Target, 3-hydroxyacyl-CoA dehydrogenase from Actinomycetes (possibly one domain): MPEHDVLRTDLPDPGPWAALLARAIVEVVTGARQAPQLRRWLLPDLYAALVGVHLSPCARGTTPIHVRTCAIDEKHTEVAVIVATATRTYALALRLEEYRGRWMTTALELA
Starting binder, an antibody Fv (H: heavy chain, L: light chain): VH: EVQLVQSGAEVKKPGASVKVSCKASGYTITDYAMYWVRQAPGQGLEWIGEINLFFDIKNFNEKFKSRATLTVDTSTSTAYLELSSLRSEDTAVYYCAREDPGDYWGQGTLVTVSS VL: DIQMTQSPSSLSASVGDRVTITCKASQNILKLLAWFQQKPGKAPKGLIRSASTLESGVPSRFSGSGSGTDFTLTISSLQPEDFATYYCQQYKGVPLTFGQGTKVEIK

Structure prediction before any mutation:
Amino acid sequence: MPEHDVLRTDLPDPGPWAALLARAIVEVVTGARQAPQLRRWLLPDLYAALVGVHLSPCARGTTPIHVRTCAIDEKHTEVAVIVATATRTYALALRLEEYRGRWMTTALELA
Amino acid sequence: EVQLVQSGAEVKKPGASVKVSCKASGYTITDYAMYWVRQAPGQGLEWIGEINLFFDIKNFNEKFKSRATLTVDTSTSTAYLELSSLRSEDTAVYYCAREDPGDYWGQGTLVTVSS
Amino acid sequence: DIQMTQSPSSLSASVGDRVTITCKASQNILKLLAWFQQKPGKAPKGLIRSASTLESGVPSRFSGSGSGTDFTLTISSLQPEDFATYYCQQYKGVPLTFGQGTKVEIK
């Protein structure tokens, strides 16, 4: 590993990253988190679509309980996350692309 | 109403450090990223770095990475930029801004580095 | 780093003129571009995000367009208060980078 590659990126591991993001997405769509906090981690079209989603209010006890990653290459990873709340579970499929030192969500499915 | 209020102007000698504060009000500081930008006299804007406590992330422009420290004190709702090993070319107005792209900006802090 | 090149570097125009400022990215940044206005002695003020979305409170004479590498800020009818320097900024990747600025002077 060249030292300059480490110095050029502080890219987090995609699994733990996606777990935090999936939790935050569920919190936004259930009213527990303000949407603008996610704006920079989602493509504009995905963010706009997310803002329009309104599910059961108050996602108490929101916890990512399962994360599975599939690296496509160094800059693209697909992640499946199961997020539990007090009342139900949500399944999220995320596509992450490395955008010069950060993960950007380029596809999102929520079930 | 969101406000970011920065600390006052500083005069420093080369080799010293400066710590600029940015007090946030009107929102919970940990809910949004904070980023820092500087502008040398008569020059354009230069992004320094960002801190996001929700994701436990700090990102820096490589130019500053070895000398810049970004922190947030949640008890006082204050973000800090510390820049060490100052040089005369670090003379600039330093701004904090909420989010990316910045939607609210501090008033700026002039840091002058002269021998 | 993603370079952002603005043109022109400066311009003079009369009140009522249509003003166009362009910004070119060194690589595809999709629509992850913002425009800022900065008046002398003041912090920058956000005008547009996502290439074309006006920030709250921004007059409708400001508009943005573009995608990929080529972007445009347009002021449809220049007003005296529009004297300022305008910056584009990409936020696709770290480091975030600004164009060098375009100074708009009112005759």

Binder residues are numbered sequentially along each chain. The structures and the changes in binding described here are all computed; none has been measured in an experiment.

The site on the target is rich in arginine: R33, R39, R40, R100 and R102 all lie within it. Between and beside these charges are greasy surfaces, chiefly W17, L20, L21 and W41, with P36, P44 and Y99 elsewhere. In the starting model the heavy chain covers the first greasy group with H:F54, H:F55 and H:I57, while H:E50 and H:D100 form salt bridges with target R40. The light chain lies over Y99, R100 and R102, and L:R49 sits close to target R39, a pairing of like charges.

## H:F55→L, H:D100→R, L:Q27→T

Next to the baseline, this triple variant is predicted to bind the target far worse, so the baseline stays. In the baseline, H:F55 in CDR-H2 lies against target W17, L20, L21 and W41; H:D100 in CDR-H3 forms a salt bridge with target R40; L:Q27 in CDR-L1 makes only marginal contact with R100. The model finds no reliable placement for the variant. Reversing the charge at H:100 beside an arginine is a likely problem, but the three substitutions are not separated.

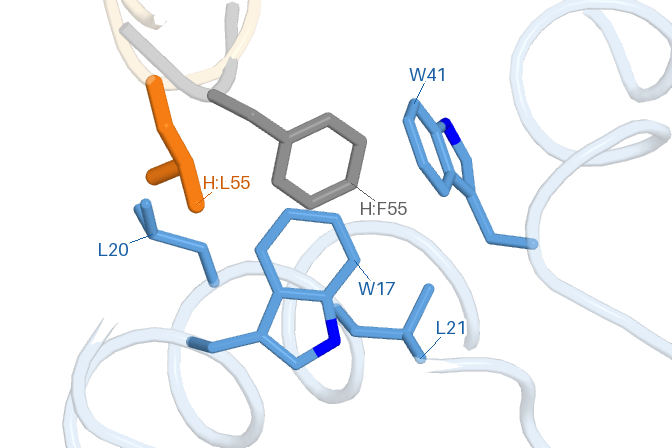
H:F55→L, laid onto the earlier pose, with target W17, L20, L21 and W41; old side chain gray, new one orange, target residues blue. Here and below, any dashes link polar atoms that lie close in one sampled model; the discussion ignores those that don't recur across predictions.

## H:Y32→N, H:E99→Y, H:D100→M

For this variant, predicted binding deteriorates versus the baseline, which is kept. H:Y32 in CDR-H1 rests on target Q37, H:E99 grazes P36, Q37 and R40, and H:D100 holds its salt bridge with R40. The new contacts cannot be read with confidence. Two acids disappear from an arginine-rich surface, which probably hurts, though H:Y32→N may contribute too.

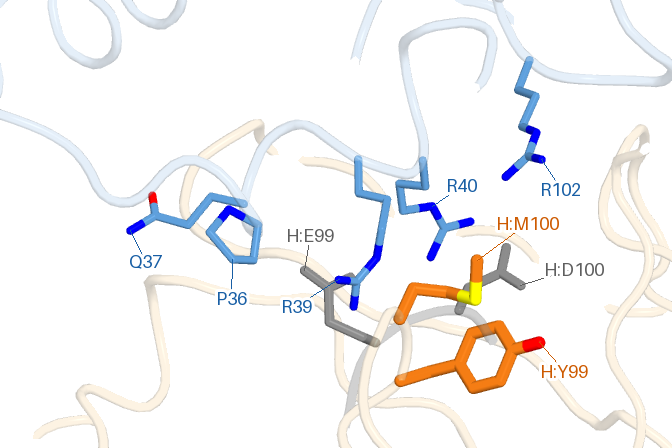
H:D100→M and H:E99→Y, laid onto the earlier pose, with target P36, Q37, R39, R40 and R102.

## L:S50→V

The L:S50→V variant's predicted binding underperforms the baseline, and the substitution is not carried forward. L:S50, in CDR-L2, has no lasting contact with the target beforehand, and the variant's pose is too uncertain to show a new one. The change swaps a small polar side chain for a greasy one, but the contacts do not explain the loss.

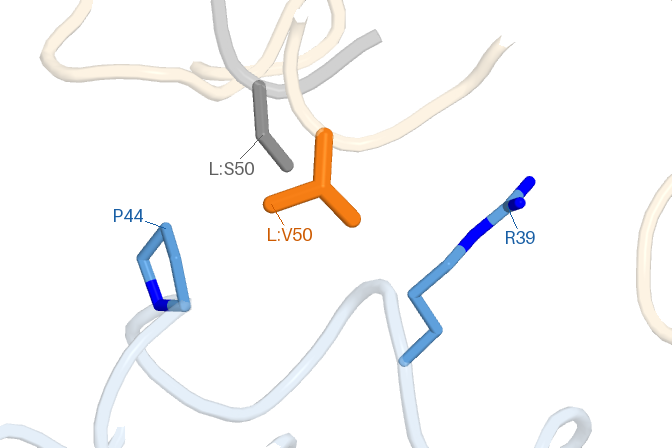
L:S50→V, with target R39 and P44.

## H:D31→L

It is H:D31→L whose consequences for binding are modelled here: binding worsens greatly, and the baseline stands. H:D31, in CDR-H1, touches target Q37 only lightly, and the leucine has no dependable modelled position. So little contact cannot account for so large a loss. Removing a negative charge near a strongly positive surface is one possible cause.

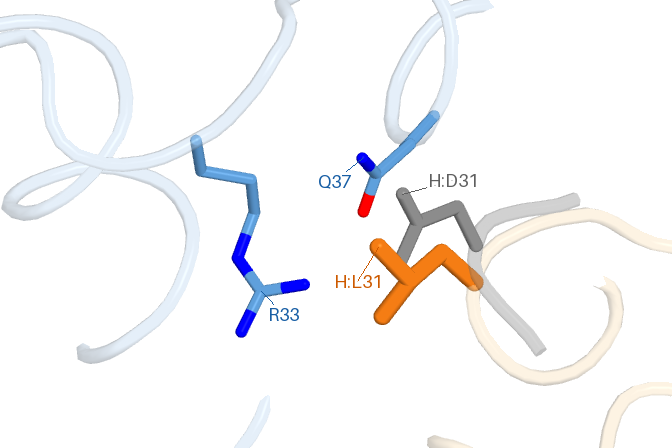
H:D31→L, laid onto the earlier pose, with target R33 and Q37.

## H:D100→S

Change: H:D100→S. Predicted effect on the binder's hold on the target: much looser, so the baseline is retained. This time H:100 changes alone. The aspartate's contact and salt bridge with target R40 are the interactions at stake, and the serine variant yields no trustworthy pose. Serine is polar but uncharged, so it cannot replace the salt bridge; that is the likeliest reason for the loss.

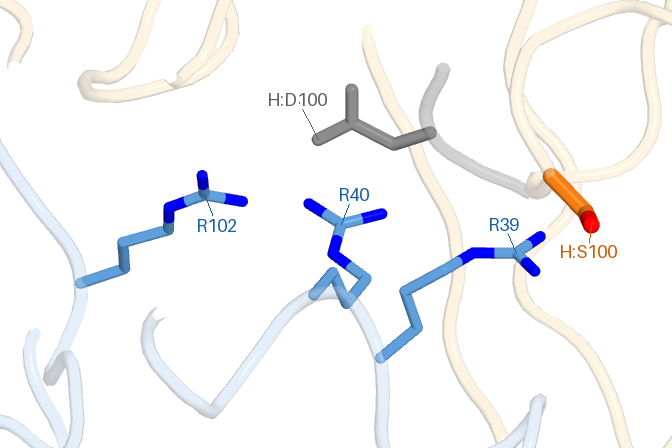
H:D100→S, laid onto the earlier pose, with target R39, R40 and R102.

## L:Y91→E

The interaction made by the L:Y91→E variant is predicted to gain a great deal of strength over the baseline, and this variant becomes the new baseline. L:Y91, in CDR-L3, offers target R102 a hydrogen bond from its backbone. The glutamate keeps that bond and adds a salt bridge with target R39. Elsewhere, L:I2 loses its contact with R100. The new pairing of opposite charges plausibly drives the gain, in a spot where L:R49 already places a positive charge near R39.

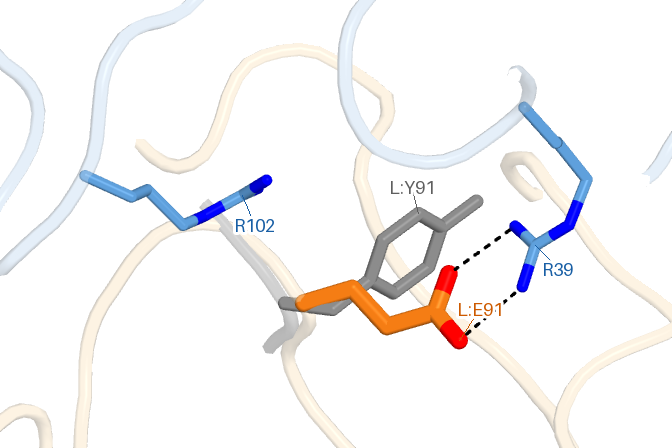
L:Y91→E, with target R39 and R102.

## H:D100→E

Next to the new baseline, the H:D100→E variant is predicted to bind the target about equally well; it is not carried forward. H:D100 now pairs with target R39 rather than R40. The longer glutamate keeps that salt bridge and also reaches P36, while L:V94 loses its backbone hydrogen bond to R100. Conserving the charge probably explains why binding holds.

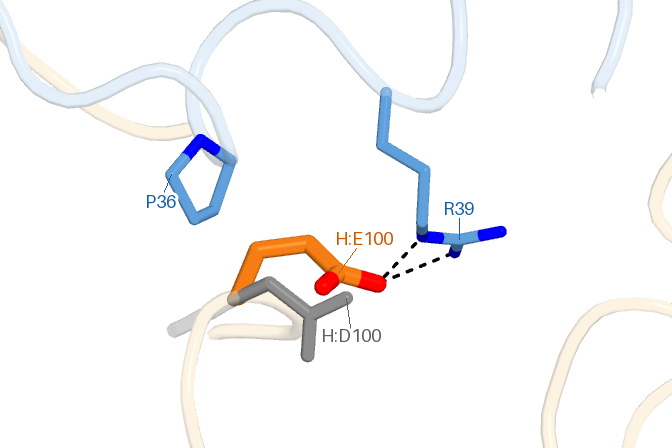
H:D100→E, with target P36 and R39.

## L:Q27→R, L:N28→R, L:K92→A

For this triple variant, predicted binding improves over the baseline, and all three substitutions are kept. Neither L:Q27 nor L:N28, both in CDR-L1, has a steady contact beforehand. Now L:R27 lies against target R100 despite their like charges, and L:R28 bonds to R100 through its backbone. In CDR-L3, L:A92 preserves what L:K92 had: contact with Y99 and a backbone hydrogen bond to R102. So the lysine side chain seems dispensable here.

The rest of the interface shifts as well. L:I2 regains R100, H:F54 gains R23 and H:P101 gains Q34, while L:D1 loses its salt bridge with R100, L:L32 leaves P44 and L:E91 loses its backbone bond to R102. The share of each substitution in the gain is unknown.

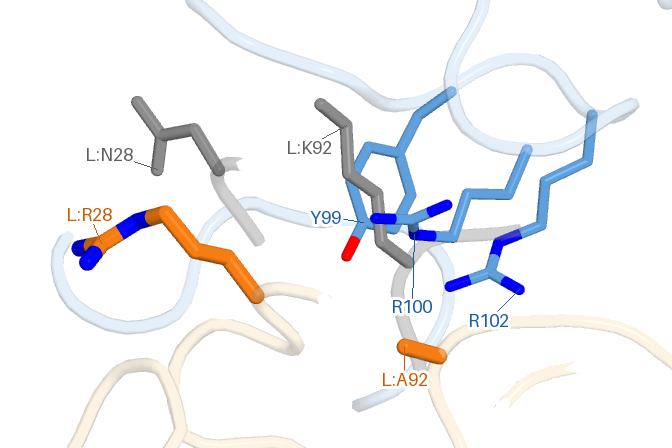
L:K92→A and L:N28→R, with target Y99, R100 and R102.

## L:L32→F

The L:L32→F variant's predicted binding outperforms the baseline, and it becomes the baseline in turn. L:L32, in CDR-L1, leans on target R39 and R40. The phenylalanine keeps R40, gives up R39, and reaches P44, Y99 and M104. A larger, aromatic, nonpolar side chain covering more of this mixed surface is the probable reason.

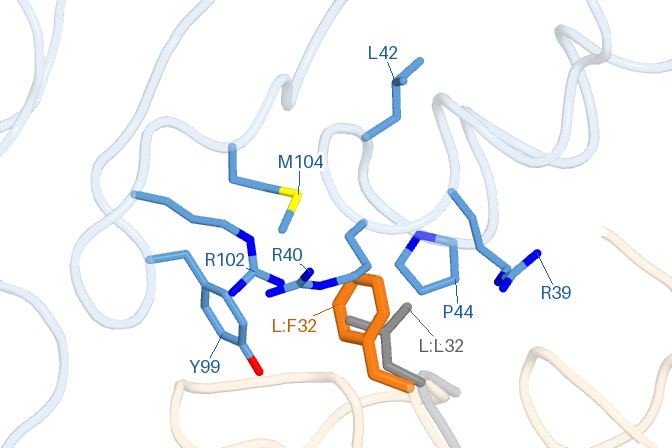
L:L32→F, with target R39, R40, L42, P44, Y99, R102 and M104.

## H:D100→W

It is H:D100→W whose consequences for binding are computed here: binding worsens, and the baseline stays. In the current model H:D100 makes only slight contact with target P36, with no salt bridge. Tryptophan touches more, meeting both P36 and R39, yet ranks lower. Extra contact evidently does not make up for what is lost, perhaps the negative charge among arginines.

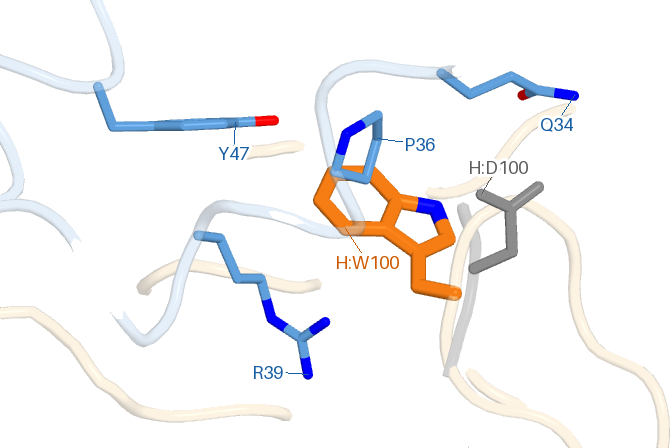
H:D100→W, with target Q34, P36, R39 and Y47.

## H:F55→W, H:P101→Y, L:S50→T

Change: H:F55→W, H:P101→Y and L:S50→T together. Predicted effect on the binder's hold on the target: neither clearly tighter nor looser, so the baseline is kept. H:W55 touches the same four residues as H:F55: W17, L20, L21 and W41. H:Y101 trades contact with P36 for a faint one with R39, and L:T50 gains R39 and Y47. L:K31 also gains a salt bridge with D45, while L:E91 loses its backbone bond to R40. These gains and losses may offset one another, and a benefit from one substitution could hide a cost from another.

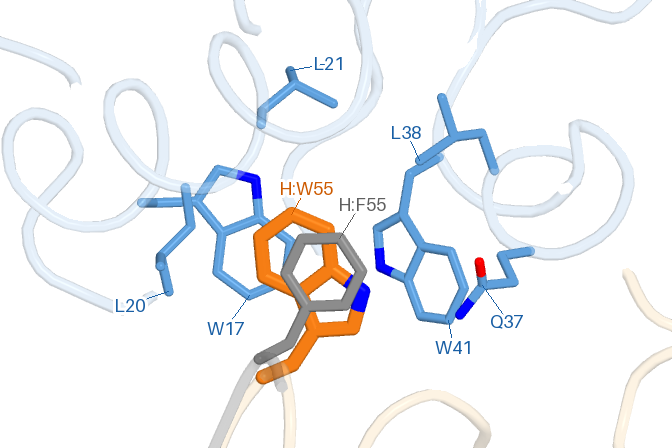
H:F55→W, with target W17, L20, L21, Q37, L38 and W41.

## H:I57→T

The interaction made by the H:I57→T variant is predicted to lose much of its strength against the baseline, which remains in place. H:I57, in CDR-H2, rests on target W17 and W41. The threonine has no steady contact with either, and H:Y35 also loses its hydrogen bond to R40. A smaller, more polar side chain is likely a poor substitute between two tryptophans' worth of greasy surface.

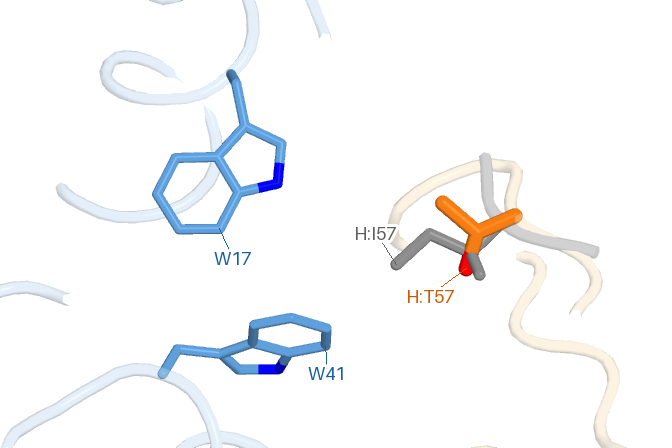
H:I57→T, with target W17 and W41.

## H:F55→Y

Next to the baseline, the H:F55→Y variant is predicted to bind the target far worse, and it is dropped. The phenylalanine's contacts with W17, L20, L21 and W41 are at stake, and the tyrosine has no reliable pose to compare. Tyrosine is also aromatic, so ring character alone is not enough; its added hydroxyl may sit badly against this greasy patch.

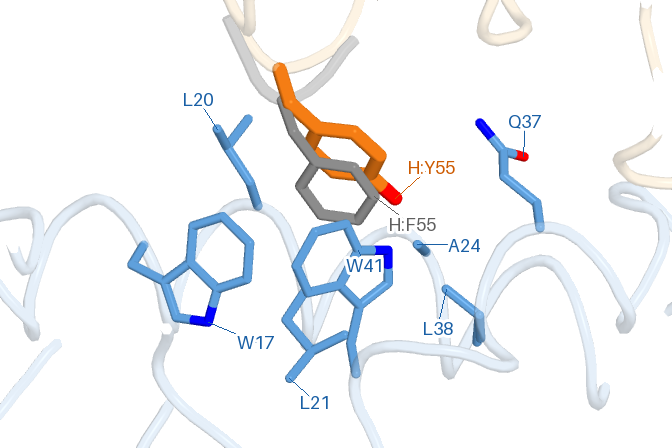
H:F55→Y, laid onto the earlier pose, with target W17, L20, L21, A24, Q37, L38 and W41.

## L:F32→E

For L:F32→E, predicted binding deteriorates versus the baseline, which is retained. The glutamate forms a salt bridge with target R102 and a hydrogen bond with Y99, but gives up R40, P44 and M104. L:K31 also leaves P44, and L:E91 loses its backbone bond to R40. Here the new polar contacts apparently do not repay the lost nonpolar coverage.

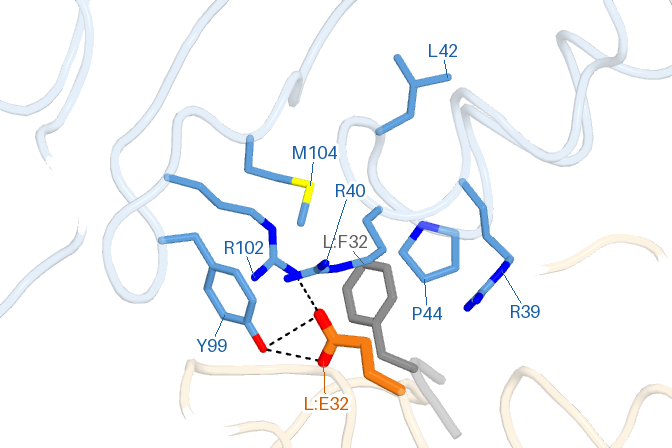
L:F32→E, with target R39, R40, L42, P44, Y99, R102 and M104.

## H:D31→S, L:F32→L, L:G93→T

This triple variant's predicted binding underperforms the baseline, so none of its substitutions is kept. H:S31 gains a backbone hydrogen bond to target R33, and L:T93 settles against R100. L:L32, however, retains only R40 of the four residues L:F32 touches, and L:I2 loses R100. The reduced coverage at L:32 fits the earlier gain from leucine to phenylalanine, but the other two changes may share the blame.

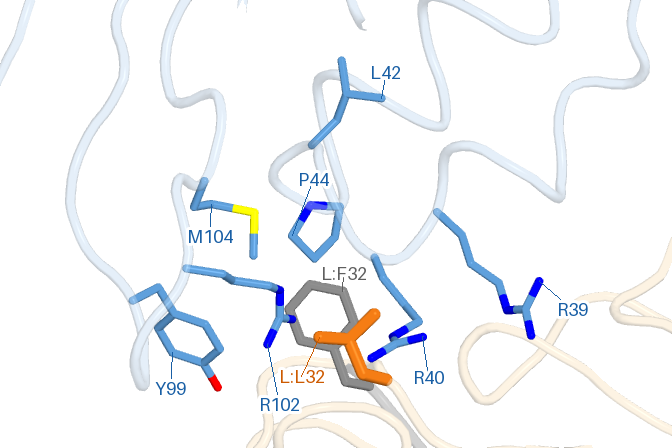
L:F32→L, with target R39, R40, L42, P44, Y99, R102 and M104.

## H:D31→E

The interaction made by the H:D31→E variant is predicted to keep about the strength of the baseline, and the baseline is left unchanged. H:D31 only brushes target R33 and Q37. The glutamate forms a salt bridge with R33 and a backbone hydrogen bond to Q37, yet shows no clear gain. The contacts do not say why; they show only that a longer acid is tolerated.

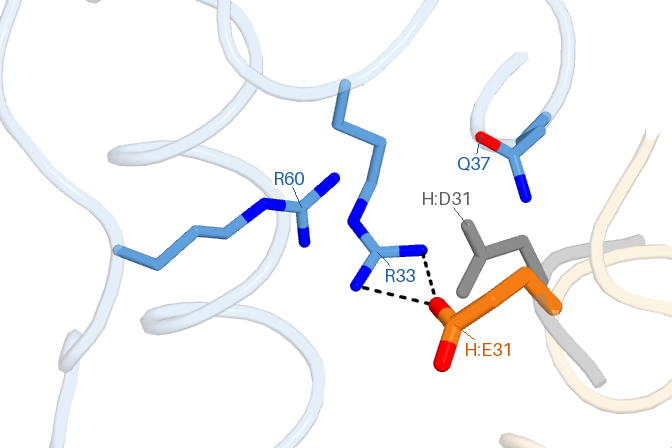
H:D31→E, with target R33, Q37 and R60.

## The final design

The overall best is the baseline carrying L:Q27→R, L:N28→R, L:L32→F, L:Y91→E and L:K92→A, predicted to bind far better than the start: VH: EVQLVQSGAEVKKPGASVKVSCKASGYTITDYAMYWVRQAPGQGLEWIGEINLFFDIKNFNEKFKSRATLTVDTSTSTAYLELSSLRSEDTAVYYCAREDPGDYWGQGTLVTVSS VL: DIQMTQSPSSLSASVGDRVTITCKASRRILKFLAWFQQKPGKAPKGLIRSASTLESGVPSRFSGSGSGTDFTLTISSLQPEDFATYYCQQEAGVPLTFGQGTKVEIK

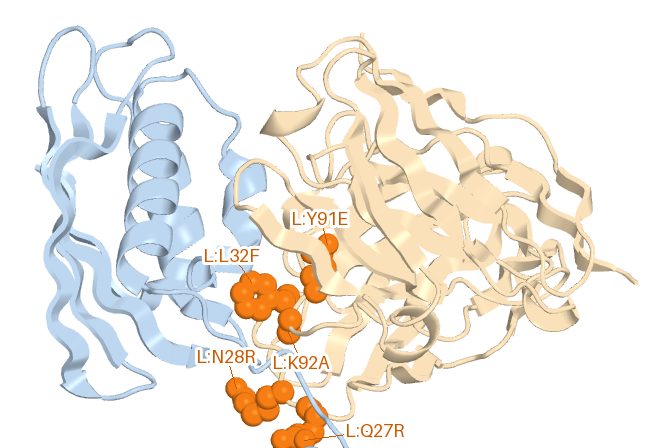
The whole final complex, target pale blue and binder pale orange, with side chains that differ from the start as orange spheres.

## What this target wants from a binder

The predictions favor a greasy heavy-chain anchor against target W17, L20, L21 and W41. H:F55 is best left as phenylalanine: tyrosine is heavily penalized, leucine fails in a combination, and tryptophan is tolerated in another. H:I57 should stay nonpolar, since threonine costs a great deal.

Around the arginines, they favor well-placed acids. L:E91, paired with target R39, gives the clearest single gain. At H:100, aspartate and glutamate are about equal, while serine and tryptophan each lose; arginine and methionine also appear in losing combinations. At H:31, either acid serves, leucine is much worse, and serine is unresolved because it came with other changes.

An acid is not welcome everywhere, though. L:32 calls for a broad, nonpolar aromatic over R40, P44, Y99 and M104; phenylalanine beats leucine directly, and glutamate loses despite its salt bridge. Arginines at L:27 and L:28 with alanine at L:92 work as a set, their separate merits untested. L:50 is best kept away from valine, for reasons the contacts do not reveal.

The main things to avoid are polar groups in the tryptophan-lined patch, loss of the acids at H:31 and H:100, and judging a substitution by its number of new contacts alone.